The starting design is a nanobody modelled against the chi subunit of DNA polymerase III from Gammaproteobacteria.

Target sequence: MTQIDFYVLDQGNKREAESFACRLLEKAVQTSEVIYVHTASLLQAQQLDALLWTYREDSFLPHALYDEEKEAAIPIRIGFAAPDTDYLENMATNGLLVNLTTETPAFYRAFPRMMEIVFSDPSMQQLARERYRQYREEGHSINTHKIKAKEA

Starting nanobody: QVQLQESGGGLVQAGGSLRLSCAASGRDFSFIIMGWFRQAPGKEREFVTAIHWKDGKTNYADSVKGRFTISRDNAKNTAYLQMNSLKPEDTAVYYCAGTRRNARPTRGLPVYWGQGTQVTVSS

Co-folded model of the target and the binder:
Amino acid sequence: MTQIDFYVLDQGNKREAESFACRLLEKAVQTSEVIYVHTASLLQAQQLDALLWTYREDSFLPHALYDEEKEAAIPIRIGFAAPDTDYLENMATNGLLVNLTTETPAFYRAFPRMMEIVFSDPSMQQLARERYRQYREEGHSINTHKIKAKEA
Amino acid sequence: QVQLQESGGGLVQAGGSLRLSCAASGRDFSFIIMGWFRQAPGKEREFVTAIHWKDGKTNYADSVKGRFTISRDNAKNTAYLQMNSLKPEDTAVYYCAGTRRNARPTRGLPVYWGQGTQVTVSS
């Protein structure tokens, strides 16, 4: 059973949604020791990796790409493919999955908790509604949070 | 207490080079990431570069890629910033920053900041 939280932005472009993702990670790292961020591509993973240095002045969130840096104390890992089986086993107790893709990650059930970030783009919202319906039919607990641009 | 101290700032002509150092002093510290930020007069502080302490992986702001290089000396607990092909727009106070290993997630802020060193690039 995975607890799923949808964060639905009511306004904003892709840049603003990415900045919201960074602020969400900033808060999430305070309560989750290990966070895996799932992106659609190496390019998107690299863009988020860079953005986490710059989304807010003097931000210094410890993070790395999934295949880089072996320091276990780094809480945020960013990838674009399924993590190793051993990594997923370590997520079962306190891991957080953050989905920045438009598809359901095949490995999401290995995590006790998943966050979905939905841009204000109508096509992205439609894809997110399809994932919401899938999760509901599978019996997961789902919360939805509507995020106003001023609150981001 | 751990303290970060920058050195190596100064005045240099455009096209020149400077090397900044950031020495950590104190006891019983383990950095996981160290980096550099800069703040020009009247502007917000901005990211310049960071280095992961264990494997040496680096990230650079687009404005300095190819001109600046971060490195570290684990034995001396020191990070370095080699700045080449300097431009007047590189004029700023440069701050060293770091975060260390702990049993709990950080709050998204560096644990330590240096006091800053001035870099001035004249035309």

Every structure and outcome here is computed, and none has been checked by experiment. Numbering runs sequentially along each chain and follows no antibody scheme.

The nanobody's I33, F37, F47, A50 and T99 cover a hydrophobic patch formed by target W53, F60 and P62. Beside it, CDR2 lies along the target's acidic stretch of E68, E69 and E71, while binder H52 hydrogen-bonds to the backbone of target H63.

## Step 1: I32V, N59V, R101K

Swapping one residue in each CDR, with I32V, N59V and R101K, is predicted to impair binding. Originally, I32 rests against target E71 and I74, N59 hydrogen-bonds to target D49 and touches W53, and R101 forms a salt bridge with target E71. The variant cannot be placed reliably, and any of the swaps could be responsible. The starting design remains the current lead.

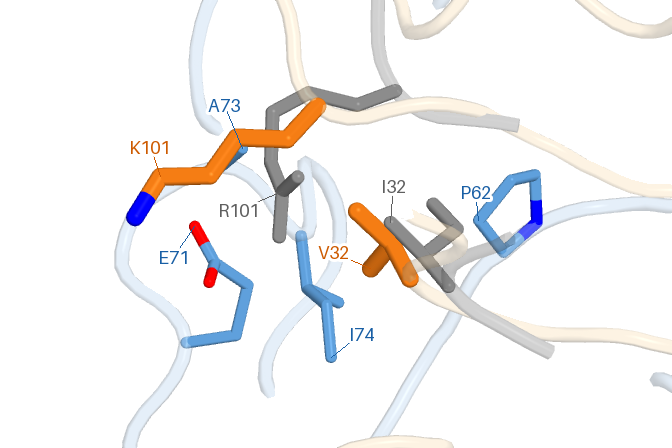
I32V and R101K near target P62, E71, A73 and I74, with old side chains gray, new ones orange and target residues blue. These views use one predicted model apiece and draw its polar contacts as dashes; a bond that most other predictions lack is treated as absent in the text.

## Step 2: N59I, A97G

With N59I in CDR2 and A97G in CDR3, predicted affinity falls sharply. No dependable pose emerges, but isoleucine cannot keep the side-chain hydrogen bond to target D49, and glycine removes a methyl group near target F60. Either loss may matter.

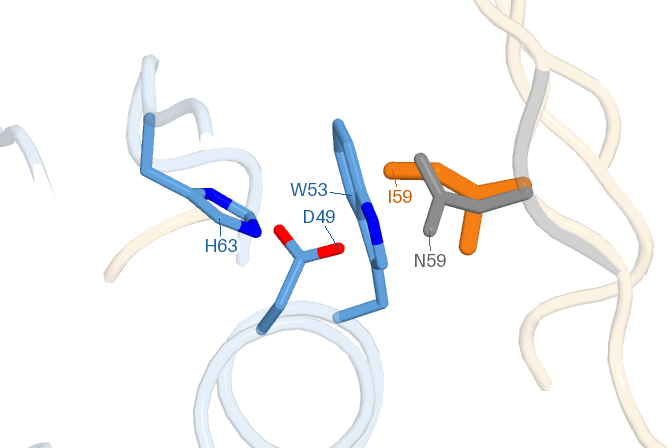
N59I overlaid on the earlier pose, with target D49, W53 and H63.

## Step 3: A50W, N59I

The CDR2 pair A50W and N59I is predicted to bind far worse. Both original residues lie against target W53, and the new arrangement is uncertain. Tryptophan may be too large for the space alanine fills, though its effect cannot be separated from that of N59I.

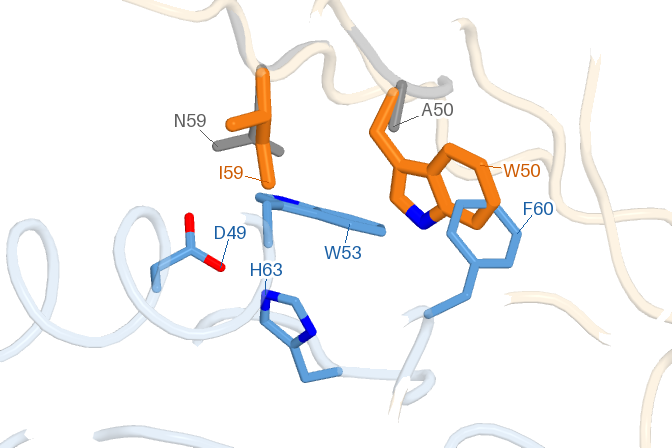
N59I and A50W overlaid on the earlier pose, with target D49, W53, F60 and H63.

## Step 4: D55S, T106S

Together, D55S in CDR2 and T106S in CDR3 lower predicted affinity. D55 hydrogen-bonds with target E69 despite their shared negative charge, while T106 only grazes target V29. Serine should ease the repulsion but might disturb the hydrogen bonding; without a reliable pose, the cause stays open.

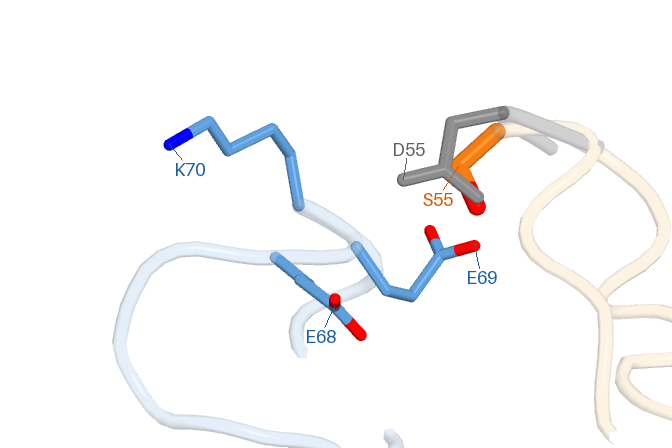
D55S overlaid on the earlier pose, with target E68, E69 and K70.

## Step 5: A50I, T99I, P105G

Combining A50I with the CDR3 swaps T99I and P105G is predicted to impair binding. A50 sits against target W53 and T99 against target F60 and P62, while P105 brushes target V29 and E33. The isoleucines may fit the patch poorly despite being hydrophobic, but the variant's placement is too uncertain to tell.

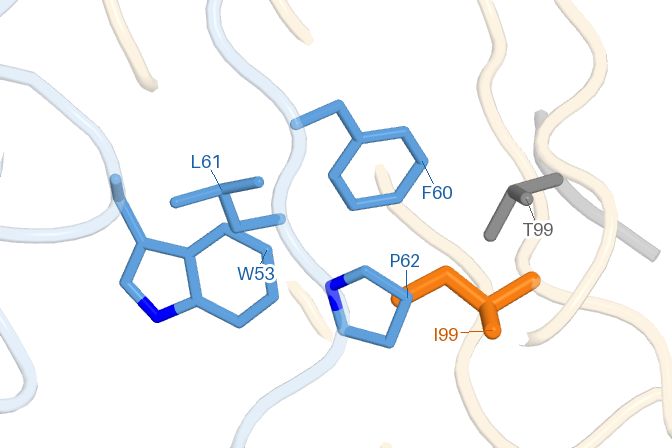
T99I with target W53, F60, L61 and P62.

## Step 6: A50Q, N59L

A50Q and N59L bring a large fall in predicted affinity. Two neighbours of target W53 change again, leaving no trustworthy pose. Glutamine may crowd the ring with a polar group, and leucine cannot replace the hydrogen bond to target D49.

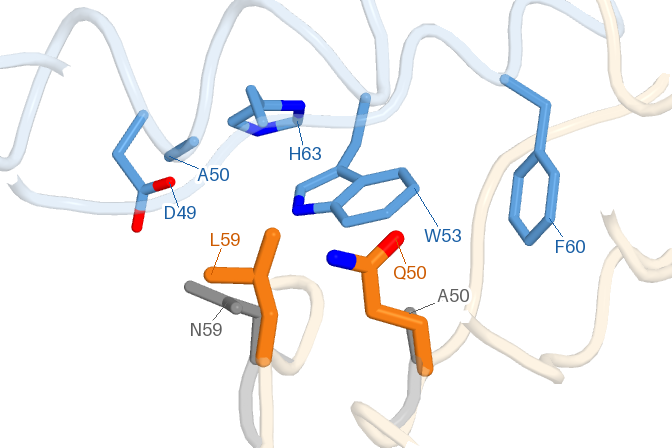
Binder N59L and A50Q overlaid on the earlier pose, with target D49, A50, W53, F60 and H63.

## Step 7: G98I

On its own, G98I in CDR3 is predicted to impair binding severely. The glycine makes only glancing contact with target F60, and the variant has no clear placement. A branched side chain may lack room here or distort the base of the loop.

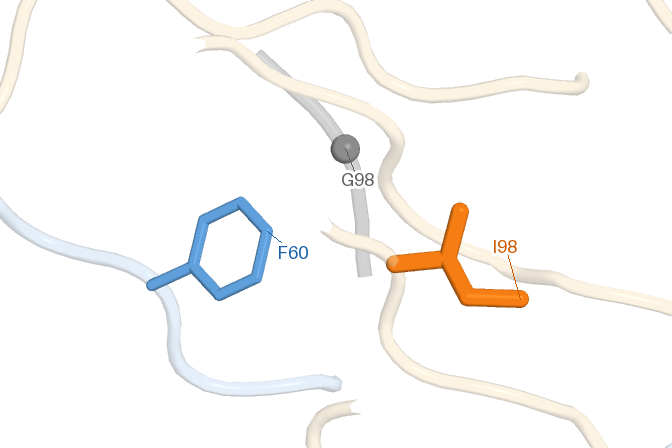
G98I with target F60.

## Step 8: T99F

The single swap T99F is predicted to improve binding, and this variant becomes the current lead. Phenylalanine keeps the contacts with target F60 and P62 and extends to I74 and P75, so broader hydrophobic coverage probably explains the gain. Elsewhere, framework R45 gains a backbone hydrogen bond with target D58, while binder R107 loses contact with target Q30.

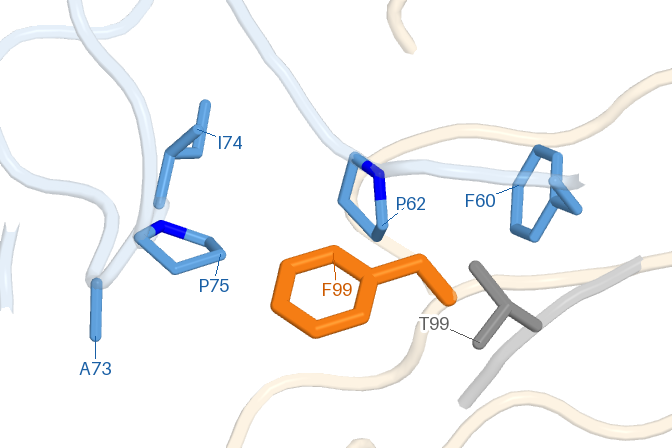
T99F with target F60, P62, A73, I74 and P75.

## Step 9: I33K, D55E, F99L

Adding I33K, D55E and F99L gives a design predicted to bind far worse. Its pose is unresolved. Lysine puts a charge where I33 meets target W53, F60 and P62, glutamate keeps a negative charge near target E69, and leucine gives up the aromatic ring. Each could contribute.

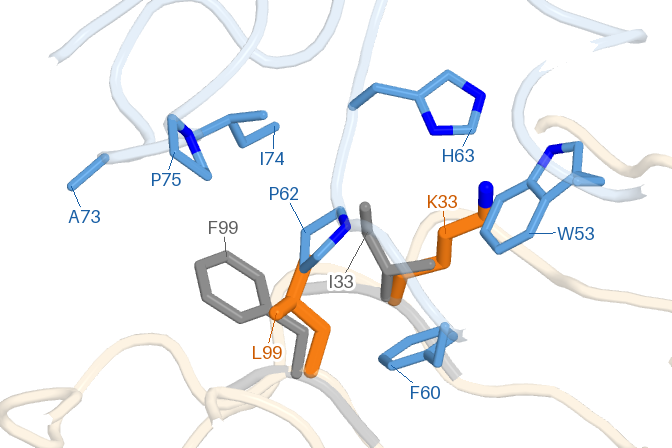
I33K and F99L overlaid on the earlier pose, with target W53, F60, P62, H63, A73, I74 and P75.

## Step 10: I33A

With I33A alone, predicted affinity falls steeply. The complex can no longer be modelled with confidence. Alanine is probably too short to span target W53, F60 and P62, which suggests that this CDR1 isoleucine anchors the interface.

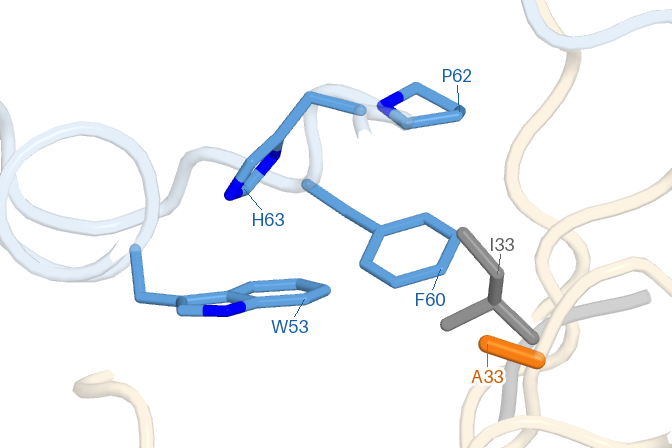
I33A overlaid on the earlier pose, with target W53, F60, P62 and H63.

## Step 11: D55A, P105G

D55A and P105G raise predicted affinity, and both join F99 in the current lead. Alanine loses a backbone hydrogen bond to target E69 and only skims E68 and E69, but it removes a like-charge pairing, which may help. Position 105 has no stable target contact before or after, though glycine could alter the loop, so neither swap earns sole credit. Binder H52 also loses contact with target A64 and E69, as does binder V111 with target P62.

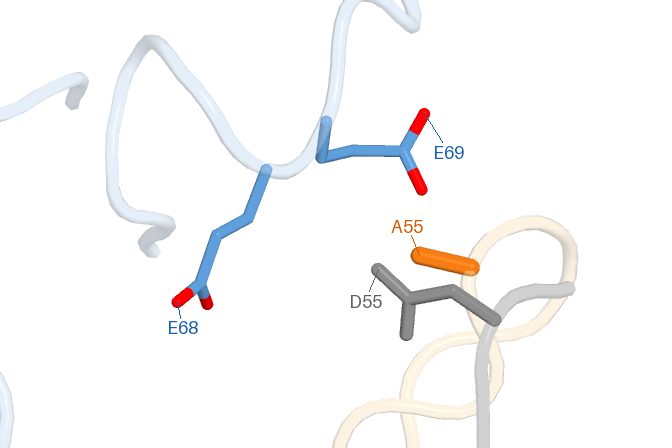
D55A with target E68 and E69.

## Step 12: A55D, F99T, P110K

Two reversions, A55D and F99T, come with P110K in CDR3, and the result is predicted to bind better. It becomes the current lead, retaining G105.

The pose shifts. T99 touches less of the target than F99 did, but keeps P62 and hydrogen-bonds to the backbone of F60, while D55 only grazes target E69. Binder I32 gains target P62 and A73, binder R45 trades its backbone hydrogen bond with target D58 for one to E57, and binder K57 loses a salt bridge to target D49. Position 110 makes no lasting contact either way. Replacing its proline may let CDR3 settle differently, but that swap is not tested alone.

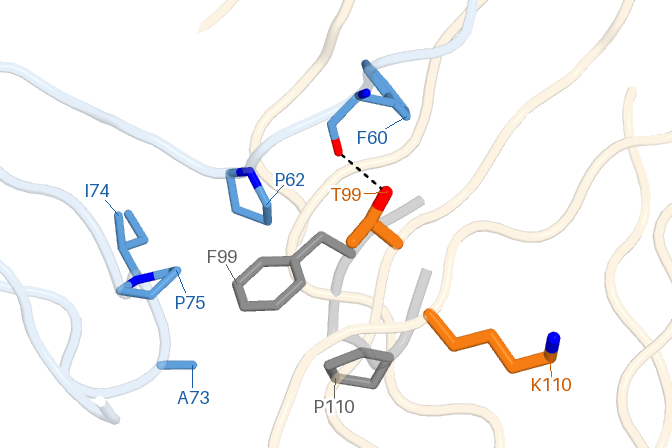
F99T and P110K with target F60, P62, A73, I74 and P75.

## Step 13: I33T, D55I

The pair I33T and D55I is predicted to bind worse. Threonine still meets target W53, F60 and P62, and I55 lightly touches target E69 and E71. A smaller, more polar residue at 33 probably suits the patch less well, although D55I may share the blame.

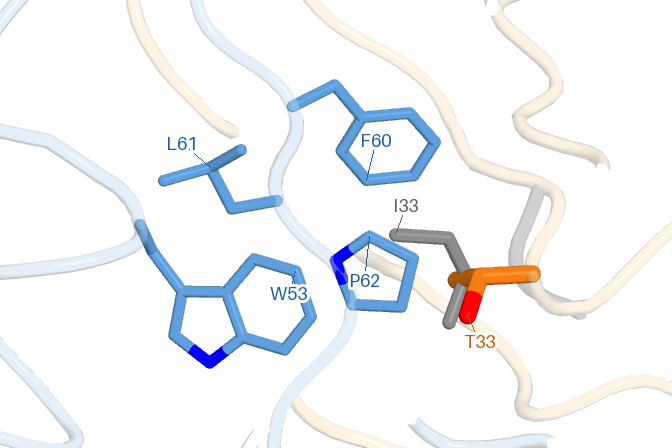
I33T with target W53, F60, L61 and P62.

## Step 14: A103P

A103P in CDR3 leaves predicted affinity about level and is not carried forward. Neither residue engages the target consistently. Binder L109 loses its backbone hydrogen bond to target Q30 at no evident cost.

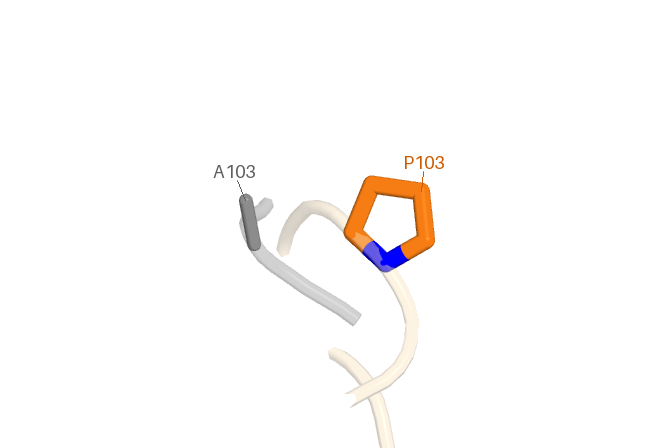
A103P, with no target residue near enough to draw.

## Step 15: I33W

I33W is predicted to impair binding greatly. No convincing pose is found. Tryptophan is hydrophobic but probably too bulky for the space against target W53, F60 and P62. Together with I33A, this points to a narrow size requirement.

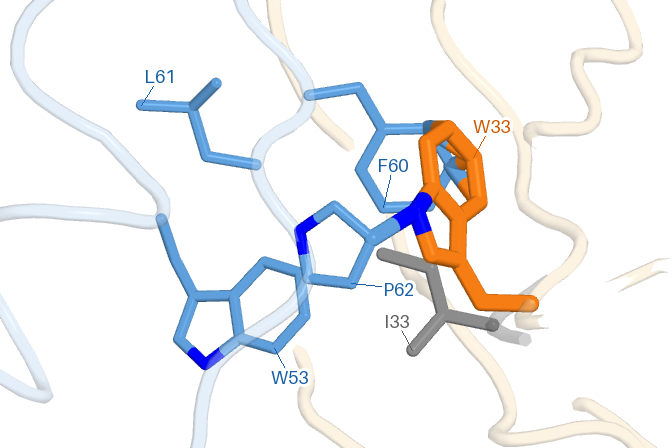
I33W with target W53, F60, L61 and P62.

## Step 16: I33L, A50P, L109D

After I33L, A50P and L109D, predicted affinity falls heavily. In the current lead, I33 and A50 both meet target W53 and F60, while L109 in CDR3 lies against target V29, P62 and P75. The variant's pose is uncertain, but altered branching at 33, a constrained backbone at 50 or a charge among nonpolar neighbours at 109 could each be costly.

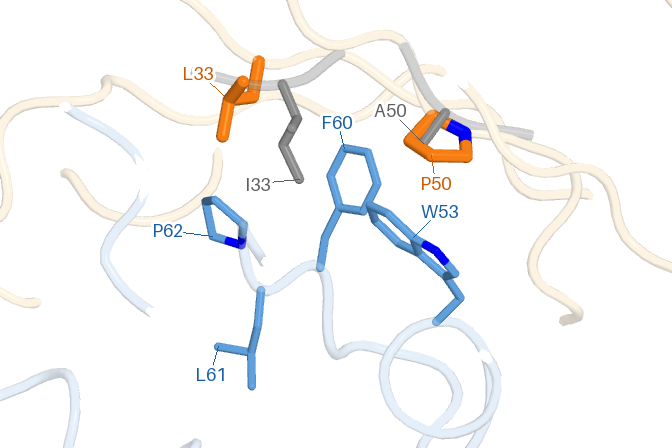
I33L and A50P overlaid on the earlier pose, with target W53, F60, L61 and P62.

## The resulting design

The best design comes from step 12: QVQLQESGGGLVQAGGSLRLSCAASGRDFSFIIMGWFRQAPGKEREFVTAIHWKDGKTNYADSVKGRFTISRDNAKNTAYLQMNSLKPEDTAVYYCAGTRRNARGTRGLKVYWGQGTQVTVSS

It is predicted to bind far better than the start, with a confidently modelled interface. Only P105G and P110K distinguish the two. Neither position contacts the target steadily, so the gain plausibly comes from a change in the shape or flexibility of CDR3.

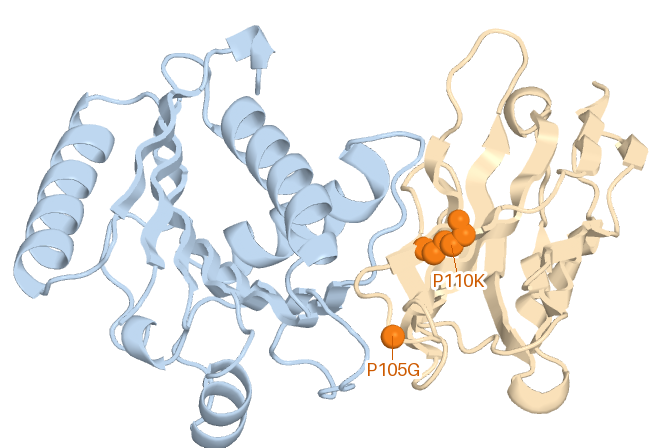
The whole final complex, with the target pale blue, the binder pale orange and side chains that differ from the start as orange spheres.

## What the target wants

The predictions favor closely fitted hydrophobic cover for target W53, F60 and P62. On the binder, that means isoleucine at 33, supported by aromatic F37 and F47, small residues at 50 and 97, glycine at 98 and nonpolar L109. Position 99 can take phenylalanine for reach or, in the shifted pose, threonine for a hydrogen bond.

Around this core, binder H52, R101 and R107 hydrogen-bond to the target's backbone, while binder R45 and K54 form salt bridges with target D58 and E71, respectively. The predictions also favor replacing the CDR3 prolines at 105 and 110 with glycine and lysine.

The clearest things to avoid are a much smaller or larger side chain at 33 and bulk at 98. Enlarging binder A50, making N59 hydrophobic and putting a charge at 33 or 109 also accompany worse predicted binding, though each is seen only alongside other swaps.